Interviewer: The target is an anti-sigma-factor antagonist (STAS) domain protein from Sphingobacteriaceae, with this sequence: MIEITTHQNYYIAKIKFAEANMEQSDLFKQEIINELDSGHTHILISFENVNYIDSSFLGALVTSLKHAMAMGGDIAVYGLNENISQLFELIRMNKVFKVFKDLPGSYQAGWIA

The starting binder is an antibody Fv, with these heavy and light chains: VH: QVQLQESGPGLVKPSETLSLTCTVSGFPISRRWLHWVRQAPGKGLEWLGVIRIYGGTDYNTPFTSRLTISVDTSKNQFSLKLSSVTAADTAVYYCARQGDGGGLHWGQGTLVTVSS VL: EIVLTQSPDFQSVTPKEKVTITCRASQSVSNPFHWYQQKPDQSPKLLIKHASQSLSGIPSRFSGSGSGTDFTLTINSLEAEDAATYYCQQNYGGTMTFGQGTKLEIK

Modelled complex:
């Protein structure tokens, strides 16, 4: 479902399911909040395998970000396909999250695992 | 209201594998992170490792080659296997559930003695 | 490795006294940081989460404070049932470590 790894000193949560929908949203949110509560306060989420996202999953993603920010952390995303990227721009989610096309090439303070 | 119970042999011979099971009641383990922590007699607490909801594990560095944590969601149980034990592995072993905010909620503990 | 050093290791106290236990981290830690109580022959019990957050079922005489490297557990007006060993715990970066413990006994 979700794979946790370190790549180029980033702590990464890779989504392994193709549809980020209501069926997945509660479990995803719980796992991300658990990671934050375990001291991984800066998380980069890979959407590379995700073809579809709905409002329930978007809500879970925002709730997770609010939790991260409350503890001085952050959540960023990468690997959005064209449809999801356009959706993020339409609903201004790219103003809420840092969005990268690919894994960032340089580290940022607090993003190292 | 204890919701976690450790079980397994209380005596293990040196060089053998220590195997423990934690039975969880009242909540599905598929929705919580689960930890093992131990306490040598008269000593402090030592974190062994964690298993995530999706099954990914992290182990404390001294144990990475010897420790396996696994889950059986159908039985609402998770387990610990620690290979190649010595007298230094004698301890009370606790299973624990991670709660909101990251603090641990502990089982009763079970003493495991490593002796010939 | 983040080492947590508690002070004192041991204290004999009289009921109704205010007791302060400190925990110093070897480097700055962020949340989460937690305190546990362990009575003789029992498992640890979570007292305070996130350095200062109270929990349901924990008496209000227990409070926590601190950030960075210095954390404090306070027992305001100690009661006889508070005789126990107290542990601080951190998991910055995903690795849990515990303080060595502070044992409180009743005079």
């Amino acid at each position: 479902m979700i794979e946790i790894t370190t790549h180029q000193n980033y702590y990464i949560a890779k989504i392994k399911f193709a549809e980020a929908n209501m069926e997945q949203s509660d479990l995803f949110k719980q796992e991300i909040i658990n990671e934050l509560d375990s001291g991984h306060t800066h998380i980069l989420i890979s959407f590379e395998n995700v073809n579809y996202i709905d409002s329930s999953f978007l809500g879970a993603l925002v709730t997770s970000l609010k939790h991260a920010m409350a503890m001085g952390g952050d959540i960023a995303v990468y690997g959005l396909n064209e449809n999801i990227s356009q959706l993020f721009e339409l609903i201004r989610m790219n103003k809420v999250f840092k969005v990268f096309k690919d894994l960032p090439g340089s580290y940022q303070a607090g993003w190292i695992a | 209201q204890v919701q976690l119970q450790e079980s397994g042999p209380g005596l293990v011979k040196p060089s053998e594998t220590l195997s423990l099971t934690c039975t969880v009641s009242g909540f599905p383990i598929s929705r919580r992170w689960l930890h093992w922590v131990r306490q040598a007699p008269g000593k402090g607490l030592e974190w062994l490792g964690v298993i995530r909801i999706y099954g990914g594990t992290d182990y404390n560095t001294p144990f990475t080659s010897r420790l396996t944590i696994s889950v059986d969601t159908s039985k609402n149980q998770f387990s610990l296997k620690l290979s190649s034990v010595t007298a230094a592995d004698t301890a009370v072993y606790y299973c624990a559930r991670q709660g909101d905010g990251g603090g641990l909620h502990w089982g009763q503990g079970t003493l495991v003695t490593v002796s010939s | 490795e983040i080492v947590l050093t508690q002070s004192p290791d041991f204290q004999s106290v009289t009921p109704k006294e205010k007791v302060t236990i400190t925990c110093r981290a070897s480097q700055s830690v962020s949340n989460p940081f937690h305190w546990y109580q362990q009575k003789p022959d029992q498992s640890p019990k979570l007292l305070i989460k996130h350095a200062s957050q109270s929990l349901s079922g924990i008496p209000s005489r227990f409070s926590g404070s601190g950030s960075g490297t210095d954390f404090t557990l306070t027992i305001n007006s100690l009661e006889a049932e508070d005789a126990a060993t107290y542990y601080c715990q951190q998991n910055y970066g995903g690795t849990m470590t515990f303080g060595q413990g502070t044992k409180l006994e009743i005079k």

Where do they meet?

Designer: Mainly along an acidic target helix carrying Glu31, Asn34, Glu35, Asp37 and Ser38. The heavy chain covers its side, and the light chain meets its end, near target Gly39. Numbering runs sequentially along each chain, without an antibody scheme. All structures and binding effects here are predicted rather than measured.

Interviewer: What does heavy Trp33Arg, in CDR-H1, do?

Designer: It is predicted to weaken binding severely. The tryptophan hydrogen-bonds to target Glu31 and lies against Asn34, Glu35 and Ser38. With arginine, no reliable complex emerges, suggesting that a complementary charge cannot replace the broad ring. The starting design remains the incumbent, our best so far.

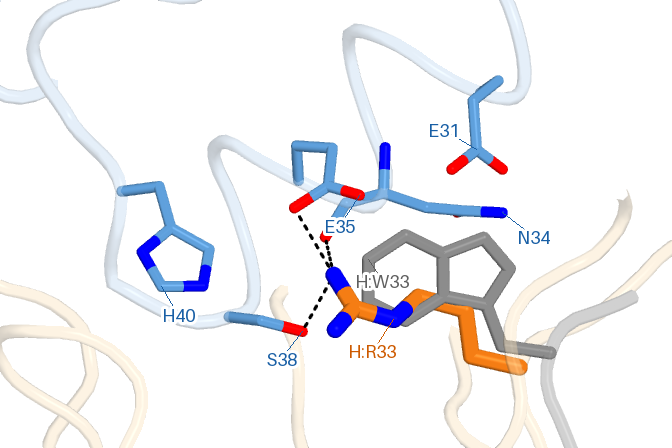
Heavy Trp33Arg, with the old side chain gray, the new one orange, and target Glu31, Asn34, Glu35, Ser38 and His40 blue. The close-ups each come from a single predicted structure, whose polar contacts are dashed; the description keeps to bonds found in a majority of the models.

Interviewer: And heavy Tyr54Trp, in CDR-H2?

Designer: That substitution is predicted to be neutral. The larger ring keeps contact with target Ile2 and Glu31 and reaches Met1 and Ile4, but the residue's backbone hydrogen bond to Glu31 disappears. Gain and loss may cancel, and tyrosine stays.

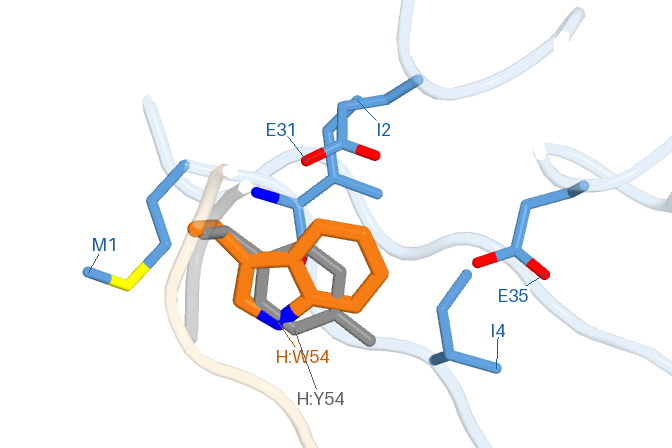
Heavy Tyr54Trp beside target Met1, Ile2, Ile4, Glu31 and Glu35.

Interviewer: What about heavy Ser30Gly, in CDR-H1?

Designer: Predicted binding is essentially unchanged. Either residue only grazes target Leu27. Heavy Arg52 loses its packing against target Glu35, and heavy Ile53 its backbone bond to target Glu31, at no evident cost. The incumbent stands.

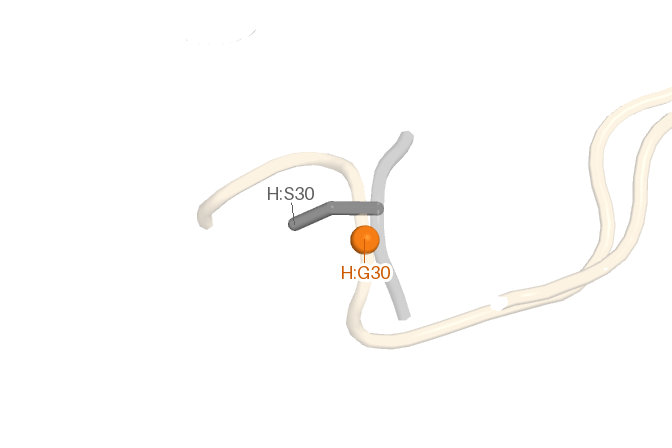
Heavy Ser30Gly, with no target residue near enough to draw.

Interviewer: How does heavy Trp33Asp fare?

Designer: This mutant is predicted to bind far worse and is dropped. It has no dependable placement on the target. Aspartate is probably too short to cover the helix as tryptophan does, and it would bring negative charge near target Glu31 and Glu35.

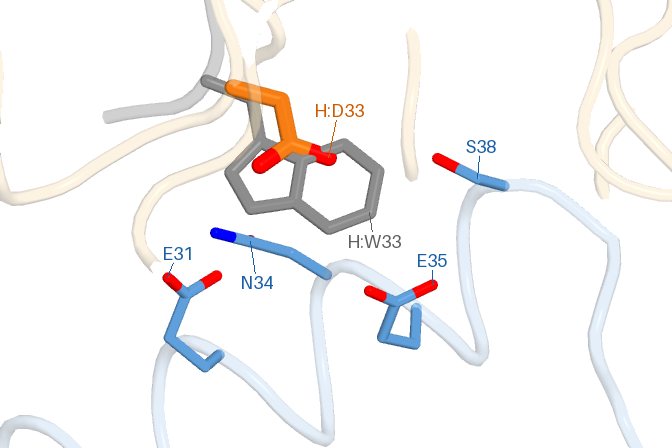
Heavy Trp33Asp laid onto the earlier design's pose, with target Glu31, Asn34, Glu35 and Ser38.

Interviewer: What happens with heavy Arg52Lys, in CDR-H2?

Designer: It is predicted to improve binding, and this mutant becomes the incumbent. Lysine keeps the salt bridge to target Glu35, while giving up arginine's packing and its hydrogen bond to target Tyr11. Nearby, heavy Tyr54 gains hydrogen bonds to target Gln24 and the Phe28 backbone, and rests against Phe28. Perhaps the slimmer cation lets the loop settle better, outweighing bonds lost from heavy Gln98 to target Ser38 and from light Asn91 to the target Asp37 backbone.

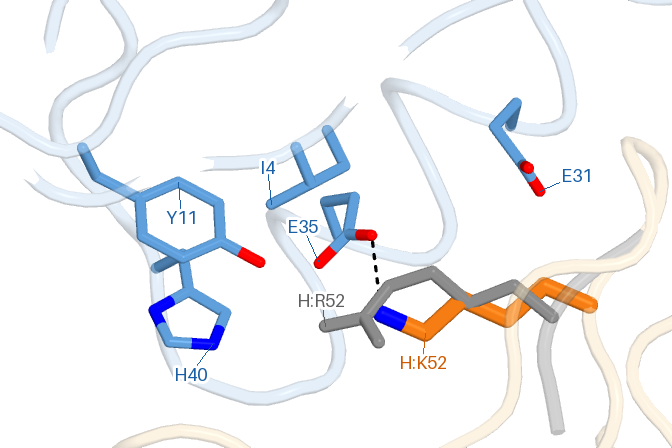
Heavy Arg52Lys among target Ile4, Tyr11, Glu31, Glu35 and His40.

Interviewer: On that background, what does heavy Trp33Glu do?

Designer: It is predicted to be strongly deleterious, so tryptophan stays. No trustworthy binding arrangement appears. Glutamate reaches further than aspartate, but it too lacks the ring and the hydrogen-bond donor for target Glu31, and the acidic helix probably repels it.

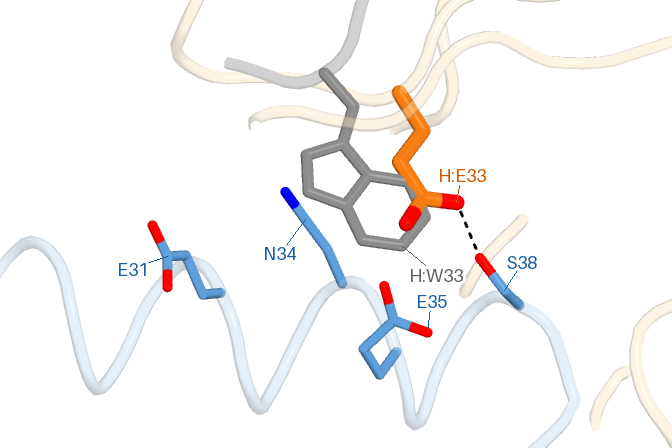
Heavy Trp33Glu with target Glu31, Asn34, Glu35 and Ser38.

Interviewer: Suppose heavy Ile53Val, heavy Tyr54Phe and light Tyr92Asn come together?

Designer: The combination is predicted to impair binding greatly and is not kept. In CDR-H2, valine loses isoleucine's contact with target Gln30. Phenylalanine, lacking the hydroxyl, loses the bonds to target Gln24 and the Phe28 backbone, along with packing against Met1, Ile2 and Phe28. In CDR-L3, asparagine only brushes target Gly39, where tyrosine rests. All three thin the interface, so none can take the blame alone.

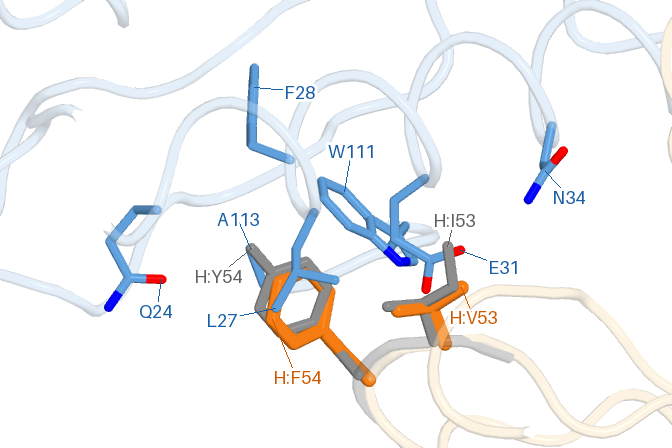
Heavy Tyr54Phe and Ile53Val, with target residues including Gln24, Leu27, Phe28, Glu31 and Asn34.

Interviewer: And heavy Ile53Glu by itself?

Designer: It is predicted to weaken binding sharply. Isoleucine sits against target Leu27, Gln30 and Glu31, whereas the mutant cannot be placed with confidence. Trading a nonpolar surface for a negative charge beside target Glu31 is the likely problem. Isoleucine stays.

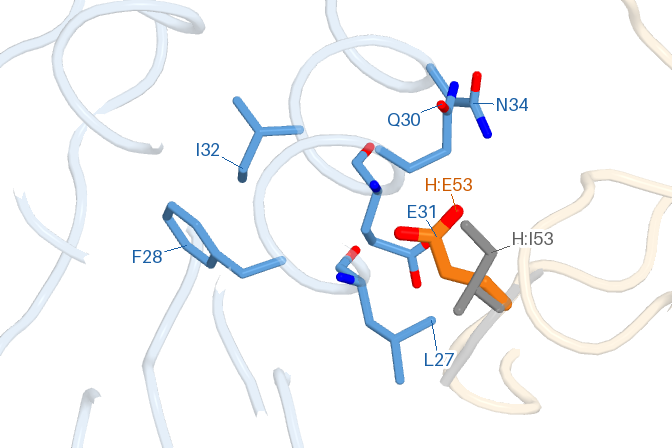
Heavy Ile53Glu laid onto the earlier design's pose, near target Leu27, Phe28, Gln30 and Glu31.

Interviewer: What of heavy Trp33Thr with heavy Gly102Asp and light Gly93His?

Designer: That mutant is predicted to bind much worse, and the incumbent holds. Its bound geometry is uncertain. Threonine removes the tryptophan ring, aspartate adds an acid where CDR-H3 skims target Asp37, and histidine replaces a CDR-L3 glycine whose backbone bonds to that of target Ser38. Any of these could contribute.

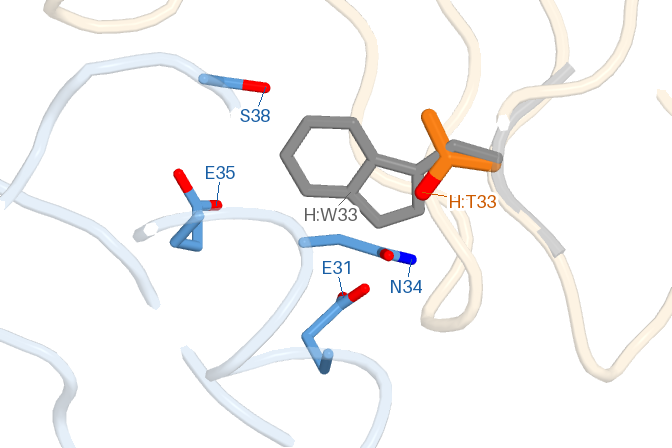
Heavy Trp33Thr laid onto the earlier design's pose, with target Glu31, Asn34, Glu35 and Ser38.

Interviewer: How about heavy Gly101Glu, in CDR-H3?

Designer: It is predicted to impair binding, so glycine remains. The glycine backbone hydrogen-bonds to target Asp37, while glutamate makes no lasting target contact, possibly because the two acids repel. Packing shifts elsewhere too: heavy Arg31 and Lys52 gain some, while heavy Trp33 and light Pro32 lose some.

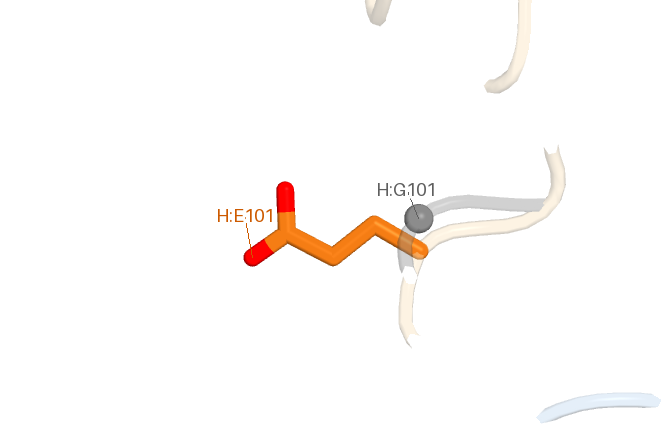
Heavy Gly101Glu, with the old binder laid onto the new pose and no target residue close enough to draw.

Interviewer: What comes of combining heavy Trp33His, Tyr54Phe and Gln98Tyr?

Designer: Together they are predicted to be highly deleterious and are discarded. No convincing complex forms in the prediction. Histidine offers the helix a smaller ring, phenylalanine lacks tyrosine's bonding hydroxyl, and the new tyrosine adds bulk in CDR-H3, where glutamine lightly touches target Asn34, Asp37 and Ser38. Their effects cannot be separated.

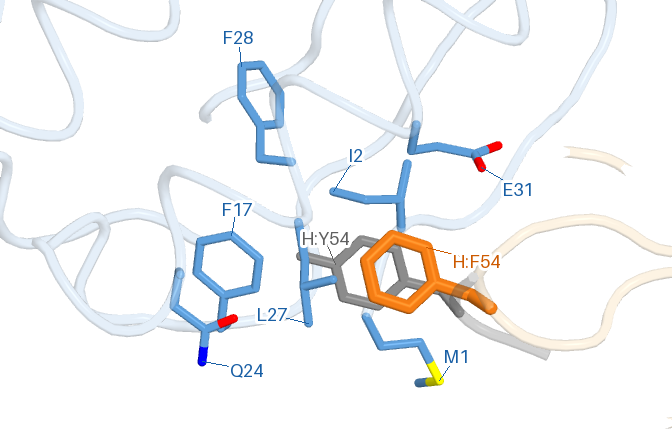
Heavy Tyr54Phe with target Met1, Ile2, Phe17, Gln24, Leu27, Phe28 and Glu31.

Interviewer: What does light Pro32Tyr do in CDR-L1?

Designer: It is predicted to strengthen binding and is carried forward. Proline touches target Asp37 and Gly39. Tyrosine keeps both, adds Ser38 and Met71, and hydrogen-bonds to the target Leu36 backbone. Light Asn91 also regains its bond to the target Asp37 backbone, though heavy Trp33 loses contact with target Ser38. A polar aromatic plausibly suits this helix end, where backbone carbonyls are available as partners.

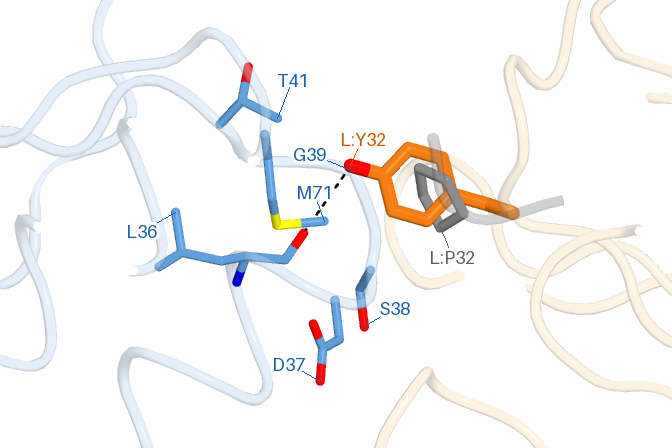
Light Pro32Tyr beside target Leu36, Asp37, Ser38, Gly39, Thr41 and Met71.

Interviewer: And light Ser30Lys, in the same loop?

Designer: This one is predicted to be neutral. Neither residue holds a contact with the target, so the added charge apparently finds no partner. The incumbent is unchanged.

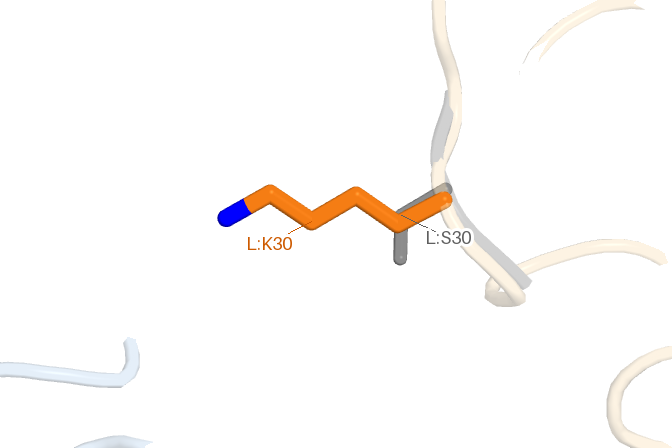
Light Ser30Lys, with no target residue within drawing range.

Interviewer: How do heavy Ile29Val, light Asn31Ser and light Tyr32His fare together?

Designer: They are predicted to be beneficial, and all three enter the incumbent. Neither heavy position 29 nor light position 31 steadily touches the target, before or after. Histidine keeps the packing against target Asp37, Gly39 and Met71, loses Ser38, and bonds to the backbone of Asp37 instead of Leu36. Heavy Gln98 recovers its bond to target Ser38, while light Gly94 loses its backbone bond there. These exchanges don't clearly explain the gain, and no single substitution can claim it.

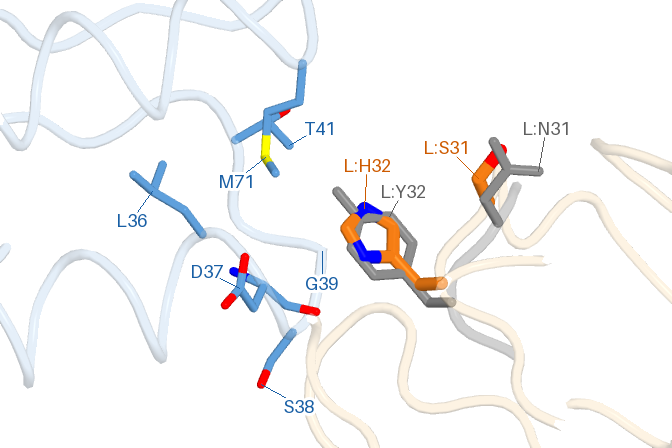
Light Tyr32His and Asn31Ser with target Leu36, Asp37, Ser38, Gly39, Thr41 and Met71.

Interviewer: What about heavy Lys52Gly?

Designer: It is predicted to weaken binding drastically, so lysine stays. Glycine cannot form the salt bridge to target Glu35, and the mutant has no reliable bound position. Since arginine and lysine both make that bridge, the charge probably matters, though glycine may also loosen the loop.

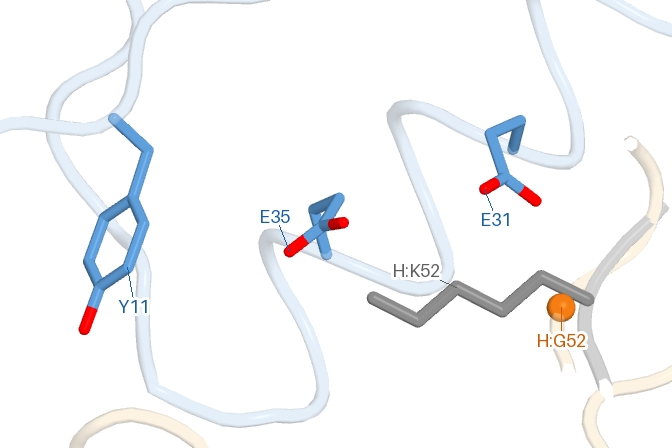
Heavy Lys52Gly with target Tyr11, Glu31 and Glu35.

Interviewer: Which design ranks highest overall?

Designer: The one that differs from the start by heavy Ile29Val and Arg52Lys and light Asn31Ser and Pro32His. It is predicted to bind far better than the start, with a confidently modelled interface. Its sequence is: VH: QVQLQESGPGLVKPSETLSLTCTVSGFPVSRRWLHWVRQAPGKGLEWLGVIKIYGGTDYNTPFTSRLTISVDTSKNQFSLKLSSVTAADTAVYYCARQGDGGGLHWGQGTLVTVSS VL: EIVLTQSPDFQSVTPKEKVTITCRASQSVSSHFHWYQQKPDQSPKLLIKHASQSLSGIPSRFSGSGSGTDFTLTINSLEAEDAATYYCQQNYGGTMTFGQGTKLEIK

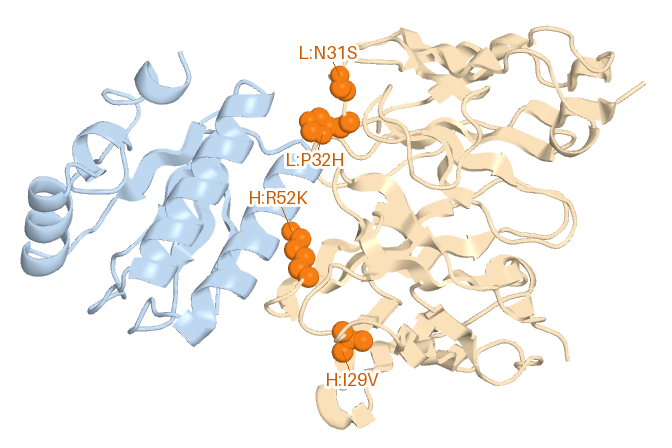
The whole final complex, with the target pale blue, the binder pale orange, and side chains that differ from the start as orange spheres.

Interviewer: So what does this target want from a binder?

Designer: The predictions favor tryptophan at heavy 33, lying on the helix and bonding to target Glu31, and a cation at heavy 52, preferably lysine, paired with target Glu35. They favor nonpolar isoleucine at heavy 53 and an aromatic at heavy 54, where tyrosine both packs and hydrogen-bonds, although tryptophan does about as well in the starting background. At the helix end, they favor glycine at heavy 101, bonding through its backbone to target Asp37, and a polar ring at light 32 that reaches target Met71 and the helix backbone. Tyrosine serves there, as does histidine alongside its companion substitutions.

They disfavor acids at heavy 33, 53 and 101, all near target carboxylates, as well as removing the side chain at heavy 52 or trimming several packing residues at once. Nor is positive charge enough: it is predicted to help where it has a salt-bridge partner, to add nothing out of reach, and to cost dearly in place of the tryptophan.